User: Here are a target and a nanobody designed against it.

The target, an MPN domain-containing protein or one domain of it: MELKLLKVTEPSFRSKIDGPSSVMQMMEEEAKADRECFWVLHLNTAHKVIEKELVSMGIMDQSLIHPREVFRKAVMLGTSAIITVHNHPSGALEPSKEDWKTWTRLREAGSILGINVIDNIIITPEGHYWSEKYLIL

The starting nanobody: QVQLQESGGGLVQPGGSLRLSCAASGDISSIIYMGWYRQSPGKQRELVATIRREGYTQHVYSVKGRFTISRENAKNAWYLQMNSLKPEDTGVYYCHAFLEDLDESWGQGTQVTVSS

Predicted complex (target, then binder):
Amino acid sequence: MELKLLKVTEPSFRSKIDGPSSVMQMMEEEAKADRECFWVLHLNTAHKVIEKELVSMGIMDQSLIHPREVFRKAVMLGTSAIITVHNHPSGALEPSKEDWKTWTRLREAGSILGINVIDNIIITPEGHYWSEKYLIL
Amino acid sequence: QVQLQESGGGLVQPGGSLRLSCAASGDISSIIYMGWYRQSPGKQRELVATIRREGYTQHVYSVKGRFTISRENAKNAWYLQMNSLKPEDTGVYYCHAFLEDLDESWGQGTQVTVSS
């Protein structure tokens, strides 16, 4: 995966998200990254992706995945809701304890800010995913 | 705290079936998800299947179509139905609970042996 592609607004960014499998399909190339990366999908009220933001690349840094960093762009964009996505290069499917701590903190912050965290999703190089909520939208 | 007790392991021939049970007691409402893990000789413990509080299940590819995780709310019990068993399924199977306070609970394990 080329780093330049992570900032490109692609036509698929405007696709309606109907569940975690559509997120995995949209992010097949990102799932193959050779290091852990953390993304935020910014959604409008119709659950269409208006922006895919790369928040962290490389070894996951808790200071970079802090609520103030995750929600900074969401507040500026007027984002209705977000989905977080990160990859496990190893192919490990289940969330770590650190993943759960991060997800809990982000959901709490989103509740206060009125920007709903609809789901938190892990993606793997093999095309598998783990969804916190497993919601069909 | 949640306590877990597995049962249902044993010796079975290839192609056979077993059903593992996991009885849970304690603070059941705090469980975010339950899972079954296994540890084969000489290998690390690995995920087999999970079931979330909301009822969604996930199975690793090596067991998809052969194993099914399920729950029985009235008994606070979880099950792993294992069909078309293979020798590579041999190992100790553990019931696992992940809790809202980020704590975890593990059963003591039940041995499954698949050999002719």

How does it sit?

Expert: I number each chain sequentially, without an antibody scheme. Structures and binding effects alike are computed and would need experiments to confirm them.

The binder's I32, Y33, F98 and L102 meet a target helix bearing K97, W100 and K101, and its E104 forms a salt bridge with K97. Binder Y33, T50 and R52 rest against W130 on a target strand, while R52 and Q58 hydrogen-bond to that strand's backbone. Binder Y37, Y56 and Y61 touch target E94, Y134 and H128, respectively.

User: Does a variant with Y to L at position 33 and F to V at position 98 show enhanced affinity?

Expert: No, predicted affinity is greatly diminished. Binder Y33 in CDR1 touches both target tryptophans, and F98 in CDR3 lies against K97 and W100. Losing both rings may leave too little surface to cover them, but the variant has no reliable pose and neither substitution is isolated.

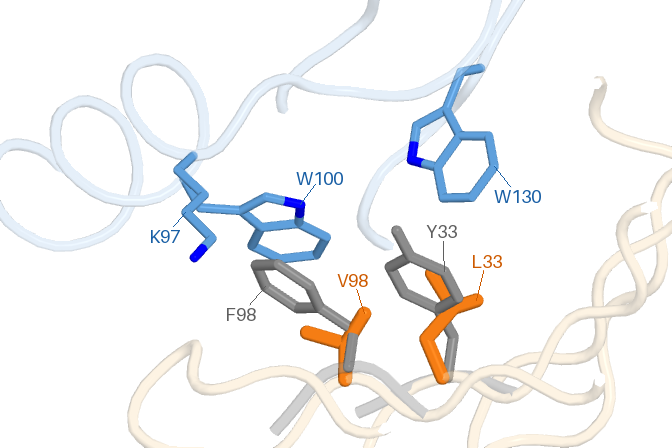
Y to L at 33 and F to V at 98, overlaid on the earlier pose near target K97, W100 and W130, with old side chains gray, new ones orange and target residues blue. Here and below, any dashes link polar atoms that lie close in one sampled model; the description keeps to bonds found in a majority of the models.

User: Assess whether F to Q at position 98 alone damages binding.

Expert: It does; predicted binding suffers, and the pose becomes uncertain. A polar amide is plausibly a poorer partner for the target's W100 ring and the hydrocarbon stem of K97.

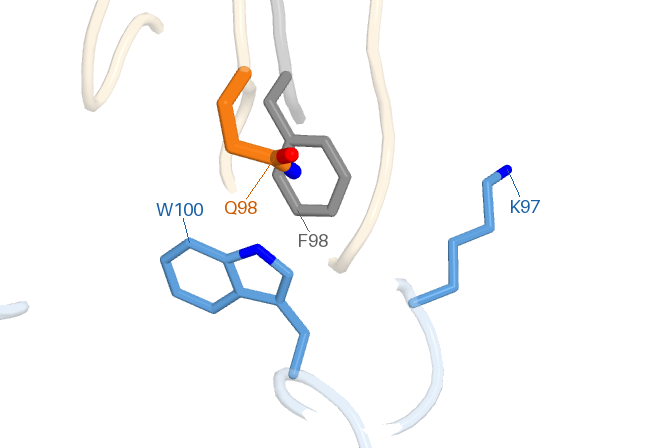
F to Q at 98, with target K97 and W100.

User: Judge F to I at position 98 with L to Q at position 102: does binding drop?

Expert: Yes, it is predicted to drop, with no dependable pose. The binder's CDR3 gives up both its ring against W100 and its leucine against K101. Either substitution could be responsible.

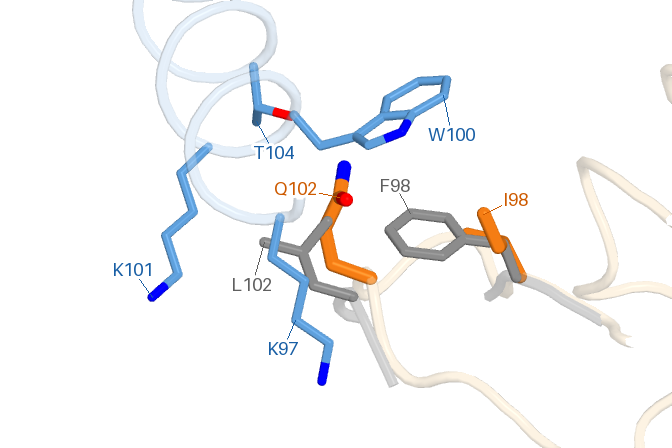
F to I at 98 and L to Q at 102, overlaid on the earlier pose near target K97, W100, K101 and T104.

User: How would binding shift with Y to R at position 56 and F to N at position 98?

Expert: It is expected to weaken sharply. Binder Y56 in CDR2 lies against target Y134, so two separate patches lose an aromatic partner to a polar one. The variant cannot be placed reliably, leaving each substitution's share unclear.

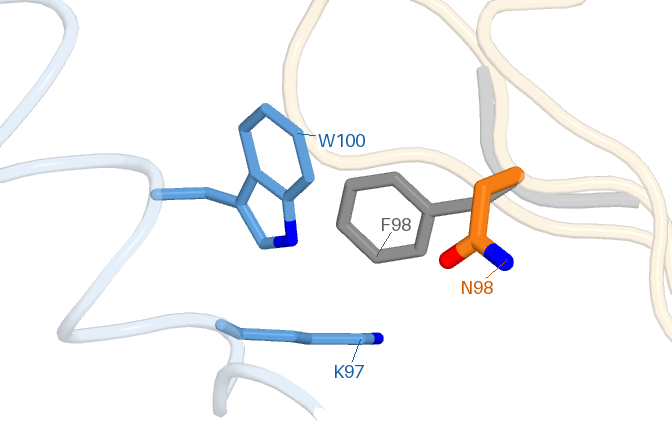
F to N at 98, overlaid on the earlier pose near target K97 and W100.

User: Does T to A at position 50 with F to W at position 98 enhance affinity?

Expert: No, computed affinity is diminished. Alanine offers target W130 less surface than threonine, and tryptophan may crowd K97 and W100. Without a settled pose, both explanations are tentative.

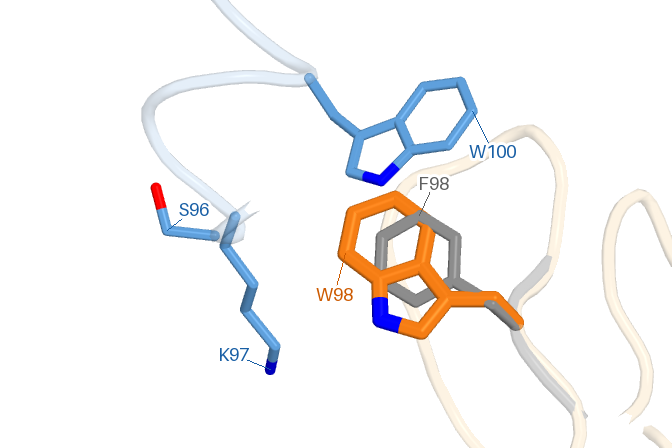
F to W at 98, overlaid on the earlier pose near target S96, K97 and W100.

User: Assess whether I to E at position 32 with F to Y at position 98 damages binding.

Expert: It does; modelled binding suffers, and no clear pose emerges. Both binder positions touch target W100, so the added charge and hydroxyl may make its surroundings too polar. The starting design remains the working design.

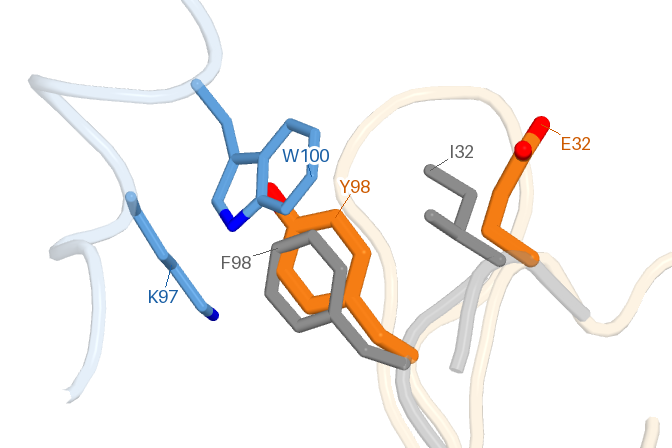
I to E at 32 and F to Y at 98, with target K97 and W100.

User: Judge R to M at position 52: does binding drop?

Expert: No, predicted binding climbs steeply, and this becomes the working design. Methionine keeps arginine's contact with target W130 but loses its hydrogen bond to the S131 backbone. Binder Q58 takes over that bond, leaving Y129, and now touches W130. Binder T50 trades packing against W130 for a hydrogen bond to it, while Y33 loses touch with that ring. A flexible, uncharged side chain seems to let its neighbours settle more favorably.

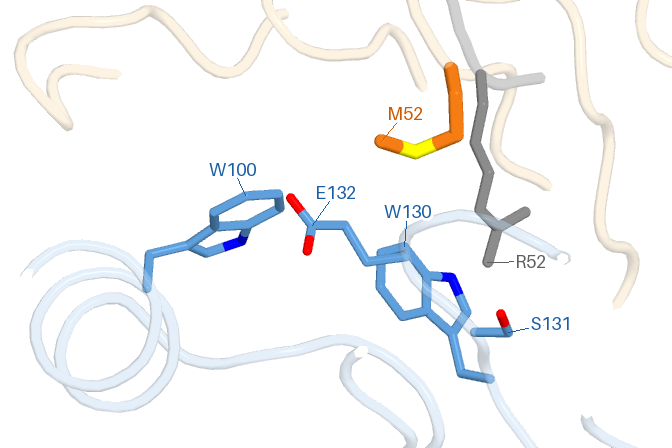
R to M at 52, with target W100, W130, S131 and E132.

User: How would binding shift with Y to G at position 33?

Expert: It would probably weaken a great deal, and the model finds no trustworthy pose. Glycine removes the whole side chain that rests on target W100 and may also loosen CDR1.

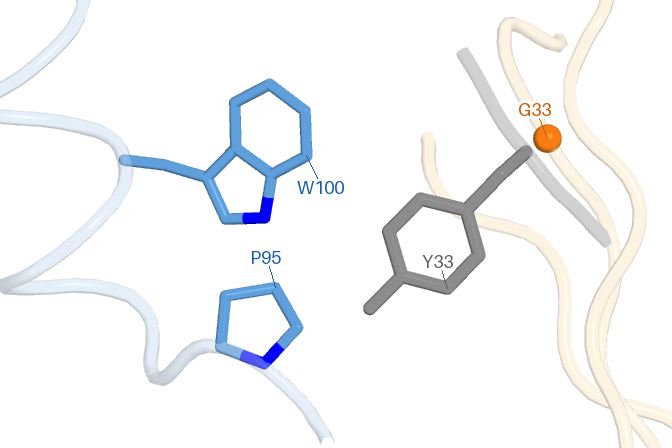
Y to G at 33, overlaid on the earlier pose near target P95 and W100.

User: Does Y to H at position 56 with F to I at position 98 enhance affinity?

Expert: Yes, predicted affinity is enhanced, and both substitutions join the working design. Binder H56 keeps tyrosine's contacts with the target loop at K133 and Y134 and adds a hydrogen bond to the E132 backbone. I98 only grazes W100, but binder Y33 regains W130 and framework L47 reaches target L93. The new bond may help, though its effect is not isolated. Position 98 evidently can do without a ring in this setting.

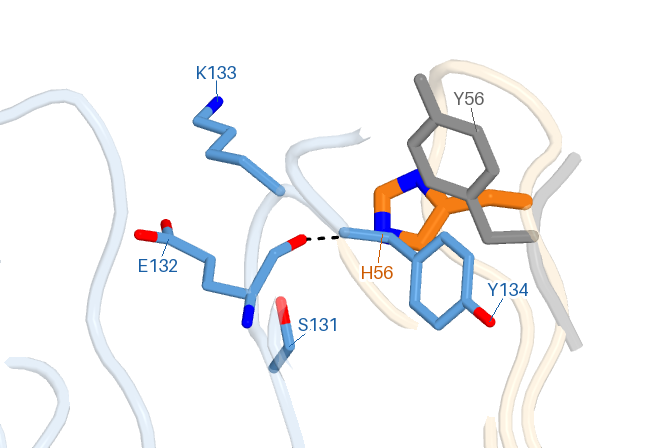
Y to H at 56, with target S131, E132, K133 and Y134.

User: Assess whether H to D at position 56 with L to M at position 102 damages binding.

Expert: It does; predicted binding suffers badly, and the placement is unresolved. Aspartate removes the ring against target K133 and Y134 and brings negative charge near E132. Methionine may also fit differently from binder L102, which touches W100 and K101 and hydrogen-bonds to K97 through its backbone.

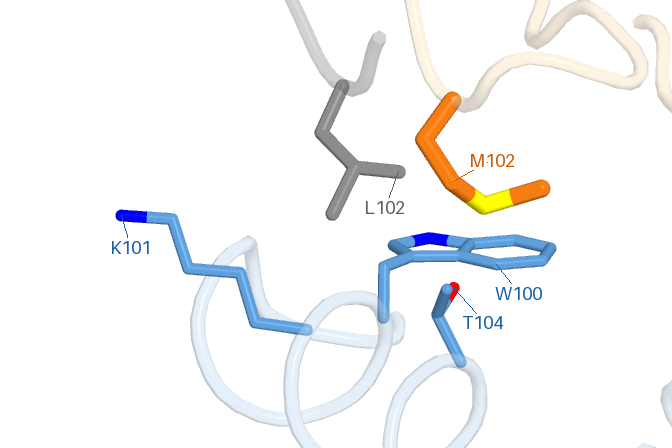
L to M at 102, with target W100, K101 and T104.

User: Judge Y to N at position 33: does binding drop?

Expert: Yes, it drops steeply in the prediction, with no convincing pose. Asparagine is probably too short and polar to span target W100 and W130. Together with the glycine result, this suggests that the binder needs a large ring here.

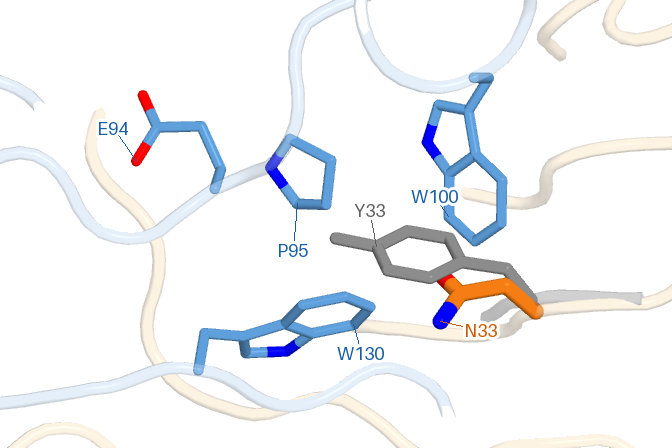
Y to N at 33, overlaid on the earlier pose near target E94, P95, W100 and W130.

User: How would binding shift with S to T at position 30?

Expert: It would probably not shift. Neither side chain at this CDR1 position makes lasting contact with the target, so the extra methyl group has little to act on. The working design keeps serine.

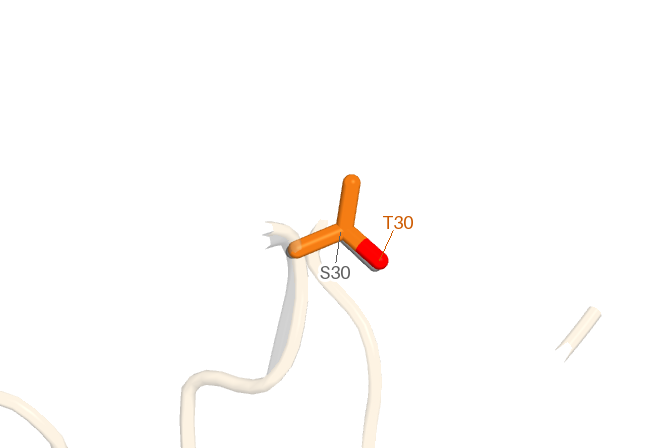
S to T at 30, with no target residue near enough to draw.

User: Does M to V at position 34 with M to L at position 52 enhance affinity?

Expert: No, modelled affinity is much diminished. Binder position 34 stays off the target either way. M52 touches both W100 and W130 in the working design, whereas leucine meets E132 instead. Binder H56 loses its backbone hydrogen bond, and L47 leaves L93. The contacts point toward leucine's branched shape, although valine could act indirectly.

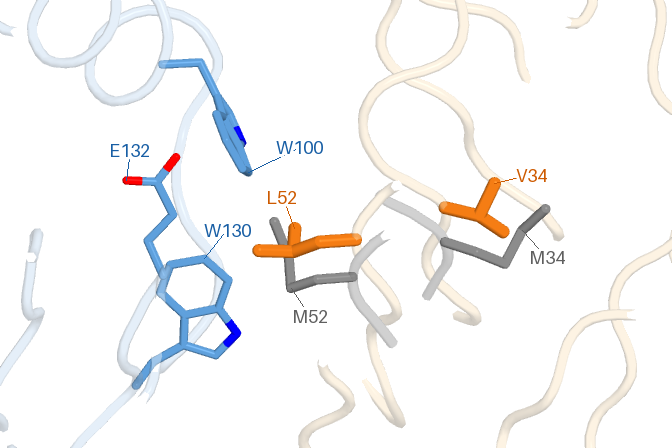
M to V at 34 and M to L at 52, with target W100, W130 and E132.

User: Assess whether T to W at position 50 damages binding.

Expert: It does; computed binding suffers severely. Tryptophan still touches target W130, but threonine's hydrogen bond to it is gone. Binder Q58 also loses W130, and L47 loses L93, suggesting that the bulky ring pushes its neighbours off the target.

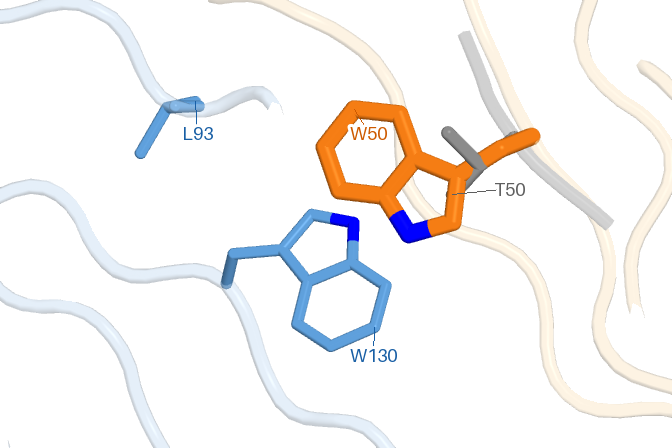
T to W at 50, with target L93 and W130.

User: Judge M to R at position 52 with L to E at position 102: does binding drop?

Expert: Yes, predicted binding drops heavily, and the pose is undetermined. Two nonpolar binder residues touching target W100 become charged. Restoring arginine undoes an earlier gain, so glutamate's own effect is unclear, even with target lysines nearby.

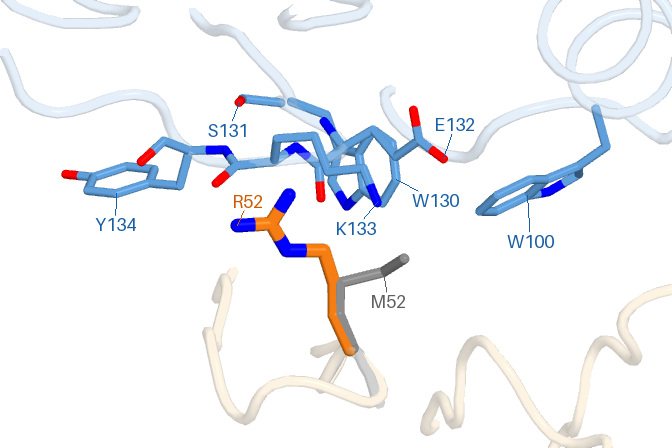
M to R at 52, overlaid on the earlier pose near target W100, W130 and S131 through Y134.

User: How would binding shift with M to I at position 52 and H to S at position 56?

Expert: It would likely weaken greatly. Isoleucine touches target K133 in place of the two tryptophans. Serine hydrogen-bonds to the backbone of K133 instead of E132 and loses histidine's packing. Binder Q58 picks up Y134, which apparently does not compensate. As with leucine, a branched residue at 52 fails to reach the rings.

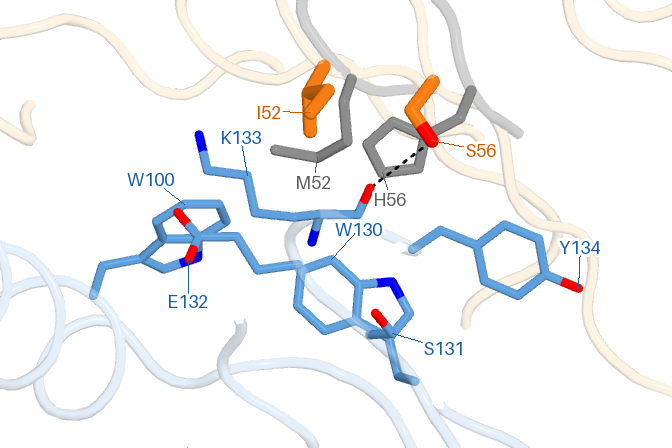
M to I at 52 and H to S at 56, with target W100, W130 and S131 through Y134.

User: Does L to F at position 102 enhance affinity?

Expert: No, predicted affinity is diminished. Phenylalanine spreads across target K97, W100, K101 and T104, but the backbone hydrogen bond to K97 disappears. The larger ring may hold CDR3 in a less favorable position despite its broader contact.

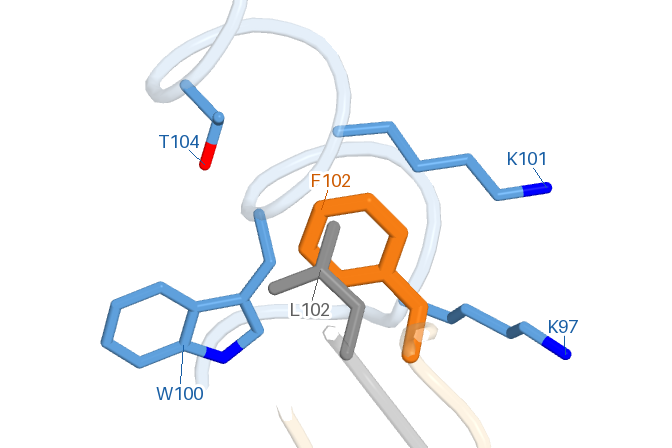
L to F at 102, with target K97, W100, K101 and T104.

User: Assess whether M to V at position 34 with E to D at position 104 damages binding.

Expert: It doesn't; predicted binding improves, and both substitutions are kept. Binder E104 no longer holds its starting salt bridge in the working design, and the shorter aspartate restores that pairing with target K97. V34 makes no steady contact, so the bridge is the likelier explanation, though valine may contribute indirectly.

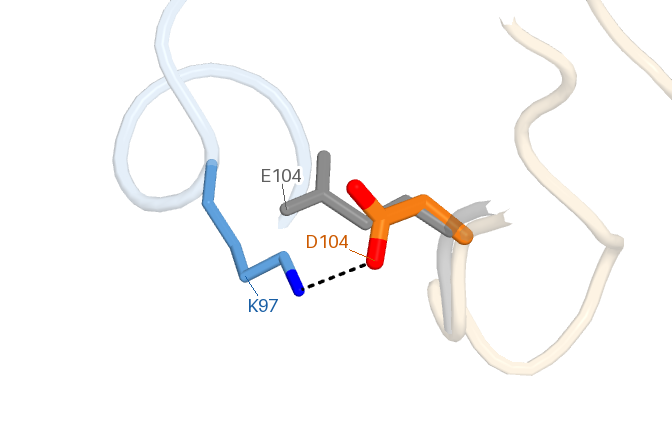
E to D at 104, with target K97.

User: Which design comes out best, and what does this target want?

Expert: That last variant, carrying V34, M52, H56, I98 and D104, has a confidently modelled interface and is predicted to bind far better than the start.

Its sequence: QVQLQESGGGLVQPGGSLRLSCAASGDISSIIYVGWYRQSPGKQRELVATIMREGHTQHVYSVKGRFTISRENAKNAWYLQMNSLKPEDTGVYYCHAILEDLDDSWGQGTQVTVSS

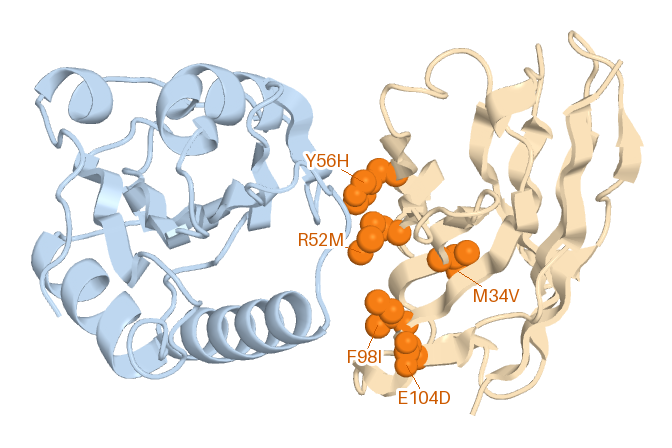
The final complex, with the target pale blue, the binder pale orange and side chains that differ from the start as orange spheres.

The predictions favor covering target W100 and W130 with tyrosine at binder position 33 and flexible, unbranched methionine at 52. Nonpolar I32, I98 and L102 surround W100, while a small hydrogen-bonding threonine suits position 50 beside W130.

Around that core, they favor binder H56 and Q58 bonding to the target backbone at E132 and S131, and acidic D104 and E54 pairing with target K97 and K133. Framework residues Y37, L47 and Y61 complete the interface against target L93, E94 and H128.

They disfavor small side chains at 33, arginine at 52, and large rings at 50 or 102. Branched residues at 52, and aspartate or serine at 56, also look worth avoiding, though that evidence comes only from paired substitutions.